The target is the cytosolic fatty-acid binding proteins domain-containing protein from Diploscapter pachys.

Target sequence: MSPIDQFLGKWQLETHDNFENYMKELDVGIITRKGALASMALKPTLEISQKGDKYEFASKSTFKNSAIQFHLGEEFDEVALDGRNVKTKIVLEGDKLVQTQAHTKEGEKDTVLTRWVEGGNKLILIWKCGSVQSTWTFTKI

Starting nanobody, numbered sequentially along its chain: EVQLVESGGGLVQAGGSLRLSCVASGILTDDSIMAWYRQPPGNERDWVATITAKVKLEADSVKGRFTVSRDNAKNTLYLQMNSLEPEDTATYYCWDYNNKIWGQGTLVTVSS

A model of the two together, with the target as the first chain:
């Protein structure tokens, strides 16, 4: 069994902390920040799936849907949640998925998203920008 | 054409109450995310409250004093403002996240 198999399935956001400060660190404007917080309060879902030799992260909410497809260890272009155009790589480090997002414009910042599963039914996501981090907790559904 | 029209502003003494209304020309649905913002004189717009069909969020500075609500049958968003303070003096704007439009604003002046 590959460590990544524990991530496959549907997950619902239950709790989050400090995400507004994470967005402020990335210079996200107040209107967008407050809209994002309202959307998160509606408890969106994340579906992680495998399509051939690619993986997909699909986020769904009543406000906005998005998806990324990727191969582990291969760089791809992504529009980050905060709106930056970034170069992204997702790797498996032990039992954790580590997503690095490298900025493409002068003055923008890099970010790292780290995911792991606890007890088969809880997915933890840490968003990190410099010294600022936010924790999201999902429950398997 | 979608438009938002605020009303209910005016001059009130500190400690008083006002209810603001925002009438939307479009239909408010369960997918609507609506908000109140305010712009104090000489300052940037600041967030007051957001409402969806299922949740209400209010800024810490107004929590317990202001209540956001909506009536979908009337396509109207409300802001009940109690225990008003001079620092609440601002132009209050309605914002529609789905259509990305502002209302014209309604001025609230709280005298000391």
């Amino acid at each position: 069994m590959s460590p990544i198999d524990q991530f496959l399935g549907k997950w619902q956001l239950e709790t989050h902390d400090n995400f507004e400060n994470y967005m402020k660190e990335l210079d996200v404007g107040i209107i967008t920040r407050k809209g994002a917080l309202a959307s998160m309060a509606l408890k969106p879902t994340l579906e992680i799936s495998q399509k051939g030799d690619k993986y997909e992260f699909a986020s769904k909410s009543t406000f906005k849907n998005s998806a990324i497809q990727f191969h582990l260890g291969e760089e791809f272009d992504e529009v980050a949640l905060d709106g930056r155009n970034v170069k992204t790589k997702i790797v498996l480090e032990g039992d954790k998925l580590v997503q690095t997002q490298a900025h493409t414009k002068e003055g923008e910042k890099d970010t790292v998203l780290t995911r792991w599963v606890e007890g088969g039914n809880k997915l933890i996501l840490i968003w990190k920008c410099g010294s600022v981090q936010s924790t999201w907790t999902f429950t398997k559904i | 054409e979608v438009q938002l029209v605020e009303s209910g502003g005016g001059l009130v003494q500190a400690g008083g109450s006002l209810r603001l209304s925002c009438v939307a020309s479009g239909i408010l649905t369960d997918d609507s995310i609506m908000a109140w913002y305010r712009q104090p004189p000489g300052n940037e717009r600041d967030w007051v409250a957001t409402i969806t069909a299922k949740v209400k969020l209010e800024a810490d500075s107004v929590k317990g004093r202001f209540t956001v609500s909506r009536d979908n049958a009337k396509n109207t968003l409300y802001l009940q403002m109690n225990s008003l303070e001079p620092e609440d003096t601002a132009t209050y704007y309605c914002w529609d996240y789905n259509n990305k439009i502002w209302g014209q604003g309604t001025l609230v002046t709280v005298s000391s």

All structures here are predicted, and the binding outcomes are computed from their interfaces rather than measured.

Problem: The binder's Tyr97, in CDR3, hydrogen-bonds to the backbone of target Ile31 and Gly35 and rests against both and Phe63. Does changing tyrosine 97 to valine give better predicted affinity than the starting design has?

Solution: No, far poorer predicted affinity, and the starting design remains the running best. No reliable binding pose emerges, probably because valine has neither the ring nor the hydroxyl.

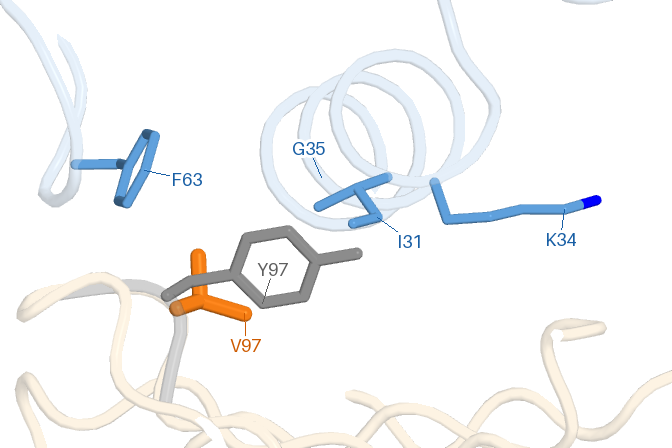
Tyrosine 97 (gray) to valine (orange), overlaid on the earlier pose, with target Ile31, Lys34, Gly35 and Phe63 in blue. Only one of the repeated predictions is pictured each time, with dashes for its possible hydrogen bonds; the discussion ignores those that don't recur across predictions.

Problem: The binder's Asp31 (CDR1) grazes target Thr62, and its Lys56 (CDR2) makes no consistent contact. Does changing aspartate 31 to glutamate and lysine 56 to threonine gain or lose predicted affinity?

Solution: It gains predicted affinity, and both replacements enter the running best. Glu31 reaches target Thr62, while binder Ile33 picks up target Ala38 and binder Asn98 picks up target Phe63. Binder Val55 loosens from target Ala41. The fit may be closer overall, but neither replacement can be credited alone.

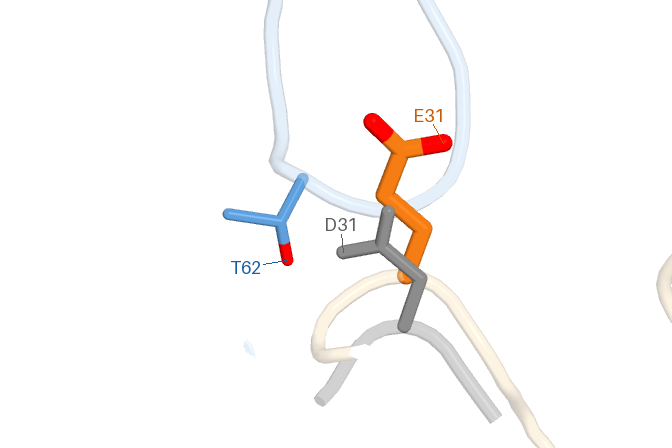
Aspartate 31 to glutamate, beside target Thr62.

Problem: The binder's Asp30 (CDR1) only brushes target Thr62. Classify predicted binding after changing aspartate 30 to threonine as increased, decreased or unchanged.

Solution: About unchanged in the prediction, so the running best keeps Asp30. Threonine makes no lasting contact, which suggests a peripheral position.

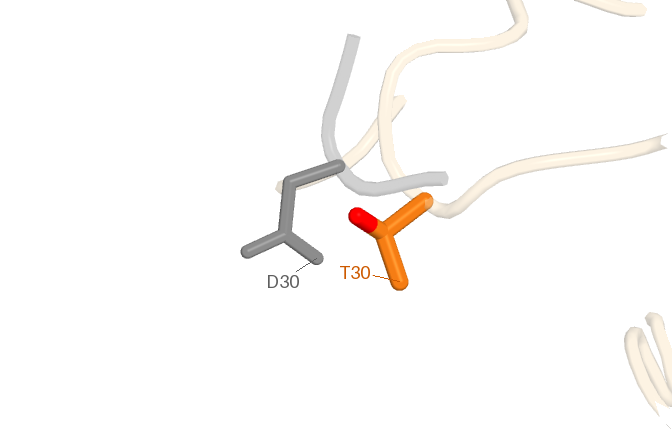
Aspartate 30 to threonine, with no target residue near enough to draw.

Problem: Binder Val55 (CDR2) grazes target Ala41, and binder Asn98 (CDR3) lies against target Phe63. Does changing valine 55 to methionine and asparagine 98 to serine improve on the running best's predicted affinity?

Solution: No, predicted affinity is far poorer, and neither is kept. Met55 settles against target Ala41, but Ser98 has no stable contact and binder Ile33 leaves target Ala38. These losses may outweigh the gain, though the two replacements' effects cannot be separated.

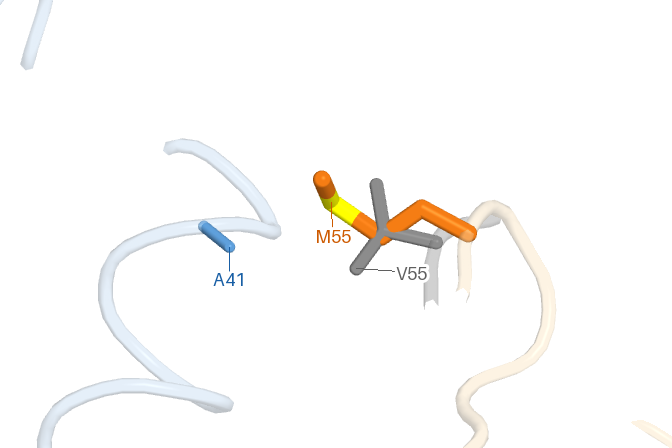
Valine 55 to methionine, beside target Ala41.

Problem: The binder's Trp95 (CDR3) presses against target Ile31. Say whether changing tryptophan 95 to leucine gains or loses predicted affinity.

Solution: It loses a great deal of predicted affinity, so Trp95 stays. Leucine hardly reaches Ile31, the pose shifts, and binder Tyr97 loses its hydrogen bonds to the target backbone. The broad indole probably helps hold that geometry.

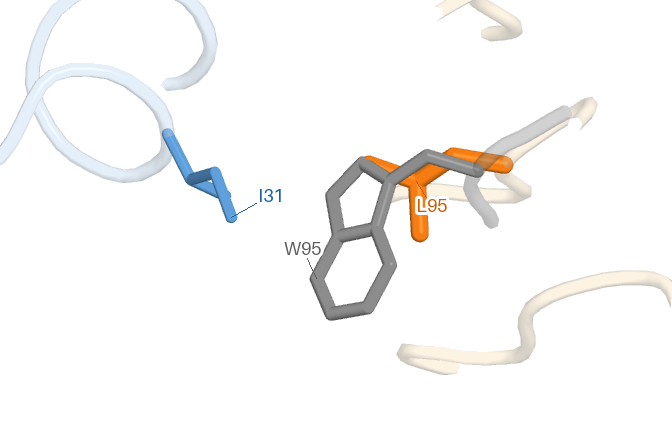
Tryptophan 95 to leucine, beside target Ile31.

Problem: Binder Tyr97 bridges the target's helical Ile31 and Gly35 and its loop residue Phe63. Is predicted binding increased, decreased or unchanged by changing tyrosine 97 to alanine?

Solution: Predicted binding is greatly decreased, and the replacement is dropped. The variant cannot be placed with confidence; a methyl group presumably leaves the ring's space empty.

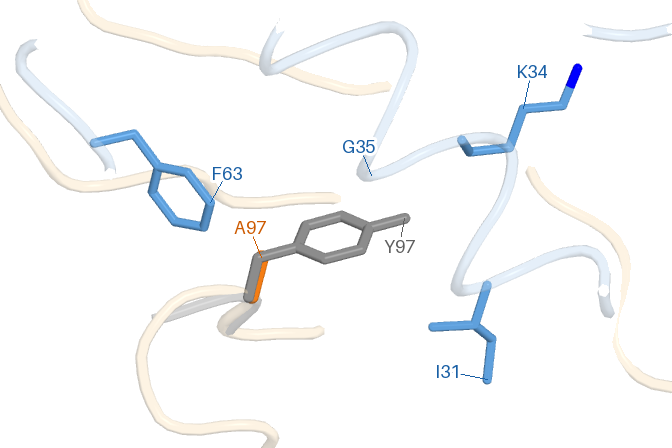
Tyrosine 97 to alanine, overlaid on the earlier pose, with target Ile31, Lys34, Gly35 and Phe63.

Problem: The binder's Thr52 (CDR2) sits against target Leu42. Does changing threonine 52 to isoleucine give better predicted affinity than the running best has?

Solution: No, poorer predicted affinity, so Thr52 stays. Isoleucine contacts target Ala38, Leu42 and Thr62, but binder Ile33 and Asn98 lose target Ala38 and Phe63, respectively. The extra bulk seems to win contacts at other residues' expense.

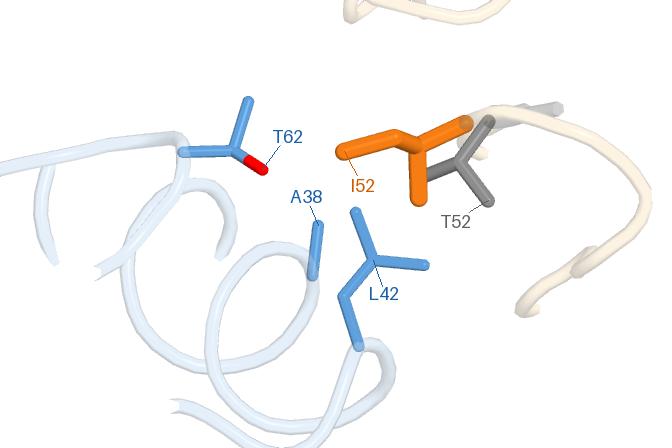
Threonine 52 to isoleucine, with target Ala38, Leu42 and Thr62.

Problem: The binder's Glu31 (CDR1) leans on target Thr62. Does changing glutamate 31 to serine gain or lose predicted affinity?

Solution: It gains predicted affinity, and Ser31 joins the running best. Serine only skims target Thr62 and Phe63, so contacts do not explain the gain. A small, neutral residue may be easier to accommodate beside this loop than a carboxylate.

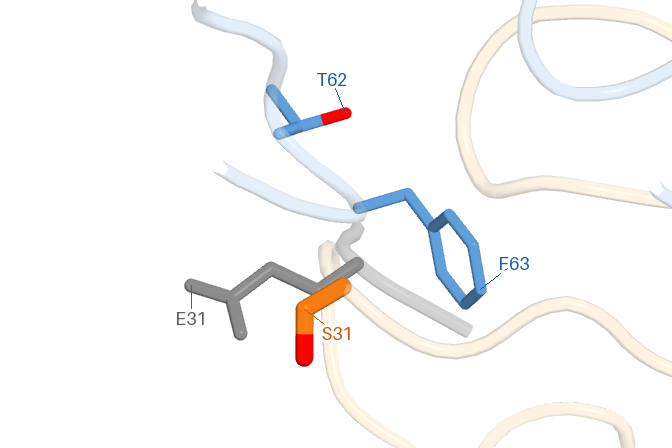
Glutamate 31 to serine, with target Thr62 and Phe63.

Problem: Binder Tyr97 contacts target Phe63 and hydrogen-bonds to the target backbone at Ile31 and Gly35. Classify the predicted effect on binding of changing tyrosine 97 to phenylalanine.

Solution: Predicted binding is sharply decreased, and tyrosine stays. The ring lies against target Ile31, Lys34, Gly35 and Phe63, but the hydrogen bonds are gone. Since only the hydroxyl is removed, those bonds appear central to this position's contribution.

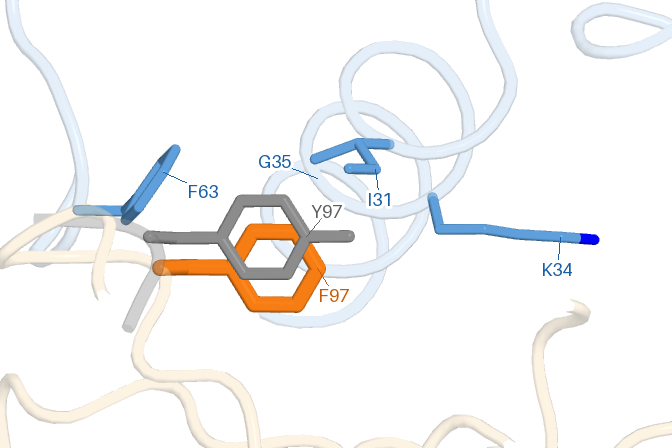
Tyrosine 97 to phenylalanine, with target Ile31, Lys34, Gly35 and Phe63.

Problem: The binder's Leu57 (CDR2) covers Ala38 on a target helix. Does changing leucine 57 to valine improve predicted affinity?

Solution: No, predicted affinity is far poorer, and leucine stays. No dependable pose is found. Alanine protrudes very little, so the shorter valine may fail to reach it.

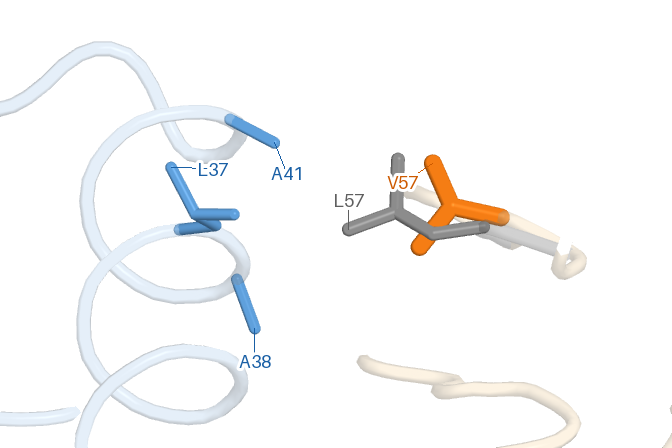
Leucine 57 to valine, overlaid on the earlier pose, with target Leu37, Ala38 and Ala41.

Problem: With binder Leu57 resting on target Ala38, say whether changing leucine 57 to alanine gains or loses predicted affinity.

Solution: It loses heavily in predicted affinity and is discarded. Its placement is uncertain, plausibly because most of the nonpolar surface that met the helix is gone.

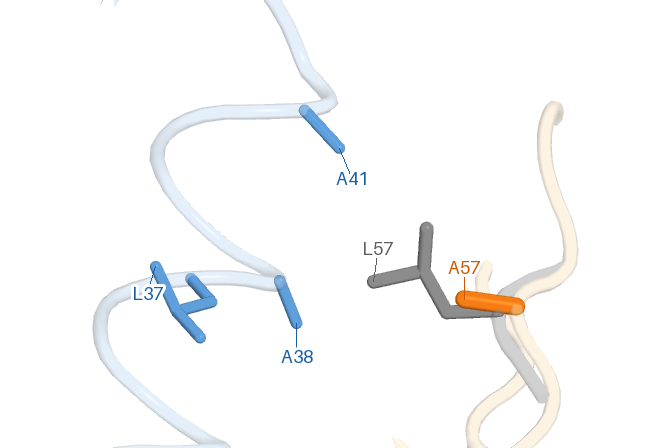
Leucine 57 to alanine, overlaid on the earlier pose, with target Leu37, Ala38 and Ala41.

Problem: The binder's Ile33 (CDR1) touches target Ala38 and Phe63. Is predicted binding increased, decreased or unchanged by changing isoleucine 33 to serine?

Solution: Predicted binding is greatly decreased, and the running best stands. This trial yields no trustworthy pose. Small, polar serine is probably a poor partner for those nonpolar residues.

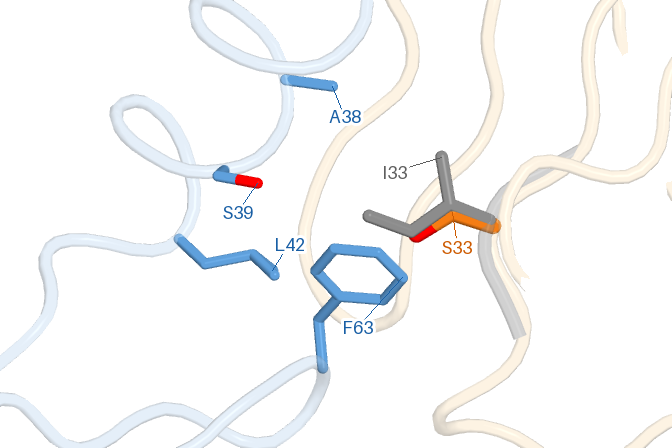
Isoleucine 33 to serine, overlaid on the earlier pose, with target Ala38, Ser39, Leu42 and Phe63.

Problem: Binder Tyr97 offers a ring to target Phe63 and a hydroxyl to the backbone of target Ile31 and Gly35. Does changing tyrosine 97 to threonine give better predicted affinity?

Solution: No, far poorer predicted affinity, and it is not kept. The pose is unresolved. Threonine's hydroxyl likely sits too near its own main chain to span the gap.

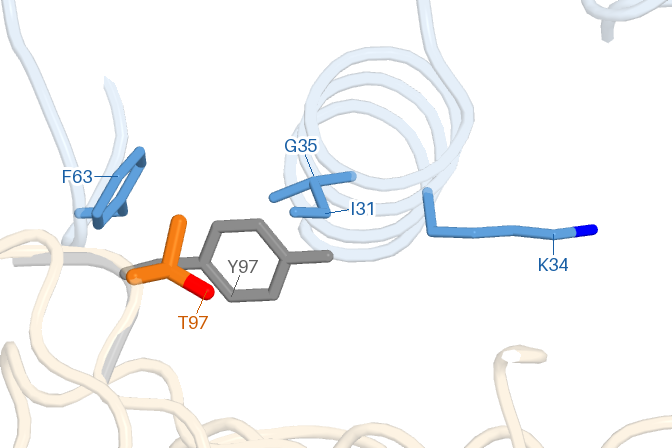
Tyrosine 97 to threonine, overlaid on the earlier pose, with target Ile31, Lys34, Gly35 and Phe63.

Problem: Binder Thr52 meets target Leu42. Does changing threonine 52 to leucine gain or lose predicted affinity?

Solution: It loses much predicted affinity, so threonine remains. Leucine still meets Leu42, but binder Ile33 parts from target Ala38, as it does with isoleucine at position 52. That pattern suggests crowding.

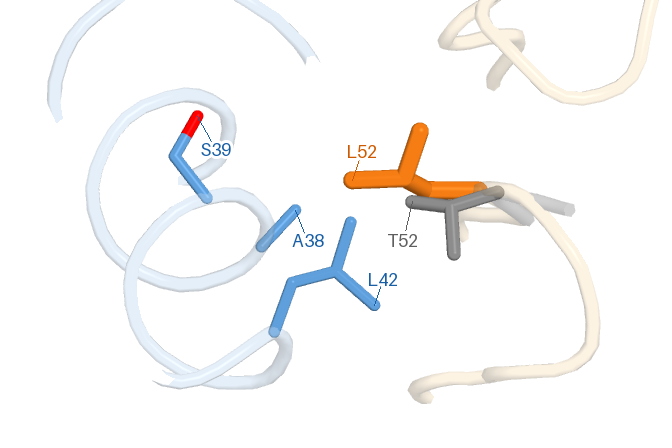
Threonine 52 to leucine, with target Ala38, Ser39 and Leu42.

Problem: The binder's Val55 (CDR2) makes only glancing contact with target Ala41. Classify the predicted effect on binding of changing valine 55 to tyrosine.

Solution: Predicted binding is decreased, and valine stays. The binder takes a different pose, with Tyr55 hydrogen-bonding to target Asp95 and lying against target Lys96 and Trp116. These contacts apparently do not make up for leaving the earlier arrangement.

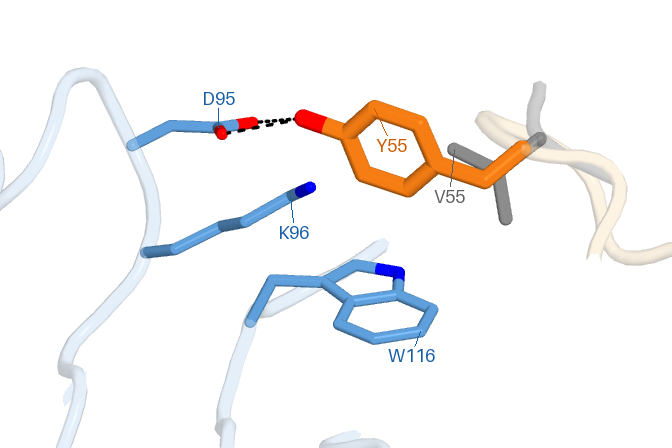
Valine 55 to tyrosine, with the old binder overlaid on the new pose, near target Asp95, Lys96 and Trp116.

Problem: Binder Ile33 spans target Ala38 and Phe63. Does changing isoleucine 33 to methionine give better predicted affinity than the running best has?

Solution: Yes, better predicted affinity, and Met33 is carried forward. It keeps both partners, while binder Thr50, Lys54 and Val55 gain contact with target Ala38, Thr62 and Leu42, respectively. A flexible, unbranched nonpolar chain may let CDR2 settle closer.

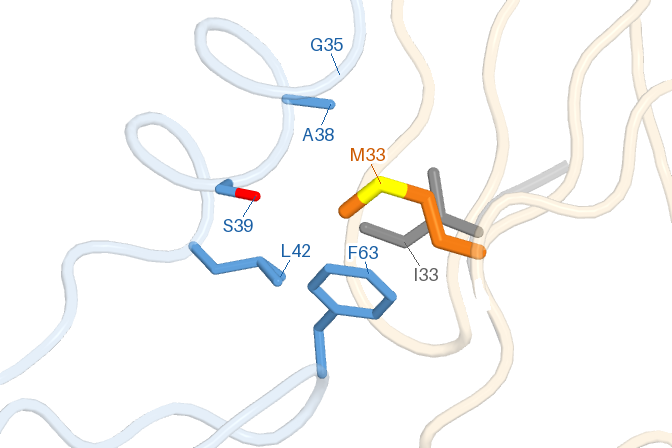
Isoleucine 33 to methionine, with target Gly35, Ala38, Ser39, Leu42 and Phe63.

Problem: Binder Thr52 contacts target Leu42, and binder Leu57 now covers target Ala38 and Ala41. Does changing threonine 52 to methionine and leucine 57 to phenylalanine gain or lose predicted affinity?

Solution: It loses predicted affinity by a wide margin, and neither is kept. No convincing pose appears. The larger side chains may overfill the space along the helix, but this trial cannot assign the loss to either.

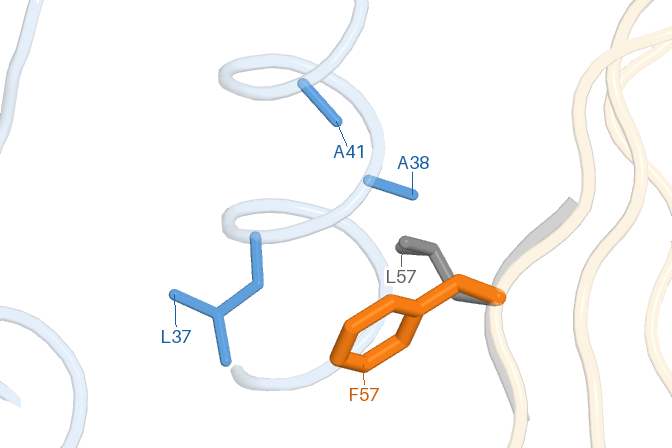
Leucine 57 to phenylalanine, overlaid on the earlier pose, with target Leu37, Ala38 and Ala41.

Problem: Binder Tyr97 still hydrogen-bonds to target Ile31 and Gly35 and touches target Phe63. Is predicted binding increased, decreased or unchanged by changing tyrosine 97 to glutamine?

Solution: Predicted binding is greatly decreased, so tyrosine stays. The variant has no reliable placement. Glutamine can form hydrogen bonds, but probably lacks the ring's reach and rigid surface.

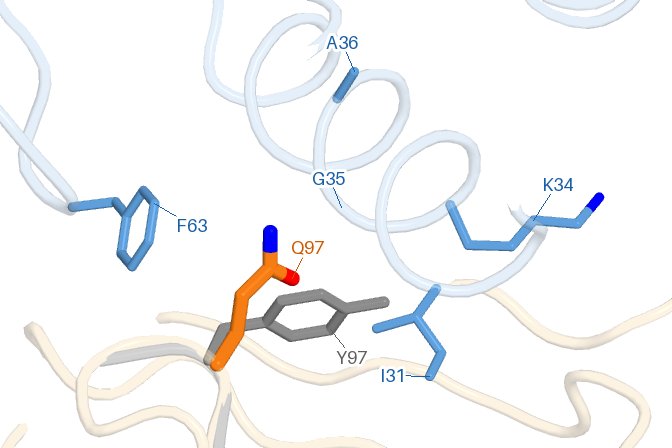
Tyrosine 97 to glutamine, overlaid on the earlier pose, with target Ile31, Lys34, Gly35, Ala36 and Phe63.

The overall best design differs from the start by aspartate 31 to serine, isoleucine 33 to methionine and lysine 56 to threonine. It is predicted to bind far better than the start, with a confidently modelled interface.

Final sequence: EVQLVESGGGLVQAGGSLRLSCVASGILTDSSMMAWYRQPPGNERDWVATITAKVTLEADSVKGRFTVSRDNAKNTLYLQMNSLEPEDTATYYCWDYNNKIWGQGTLVTVSS

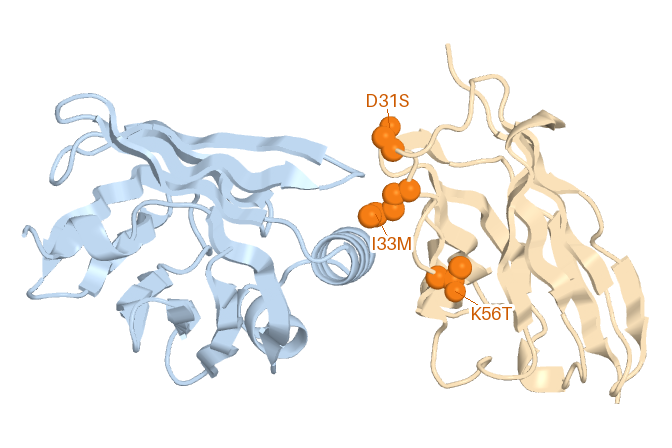
The final complex, with the target pale blue, the binder pale orange and side chains that differ from the start as orange spheres.

The predictions favor a binder that covers the target's largely nonpolar helical surface at Ile31, Gly35, Ala38, Ala41 and Leu42, together with its loop residue Phe63. In CDR3 they favor tyrosine at 97, for both its ring and its hydroxyl, and tryptophan at 95 against target Ile31. They also favor flexible, nonpolar methionine at binder position 33, leucine at 57, compact threonine at 52 and small, neutral serine at 31. The framework's Tyr37 and Trp102 meet target Ile31, and its Trp47 meets target Ile30 and Lys34, but these binder positions are untested, and Thr56 is never tested alone.

The predictions disfavor replacing the binder's Tyr97, shrinking its side chains at 33, 57 or 95, and adding bulk at 52 or a tyrosine at 55. A new contact appears to be worth little here if it disturbs those already in place.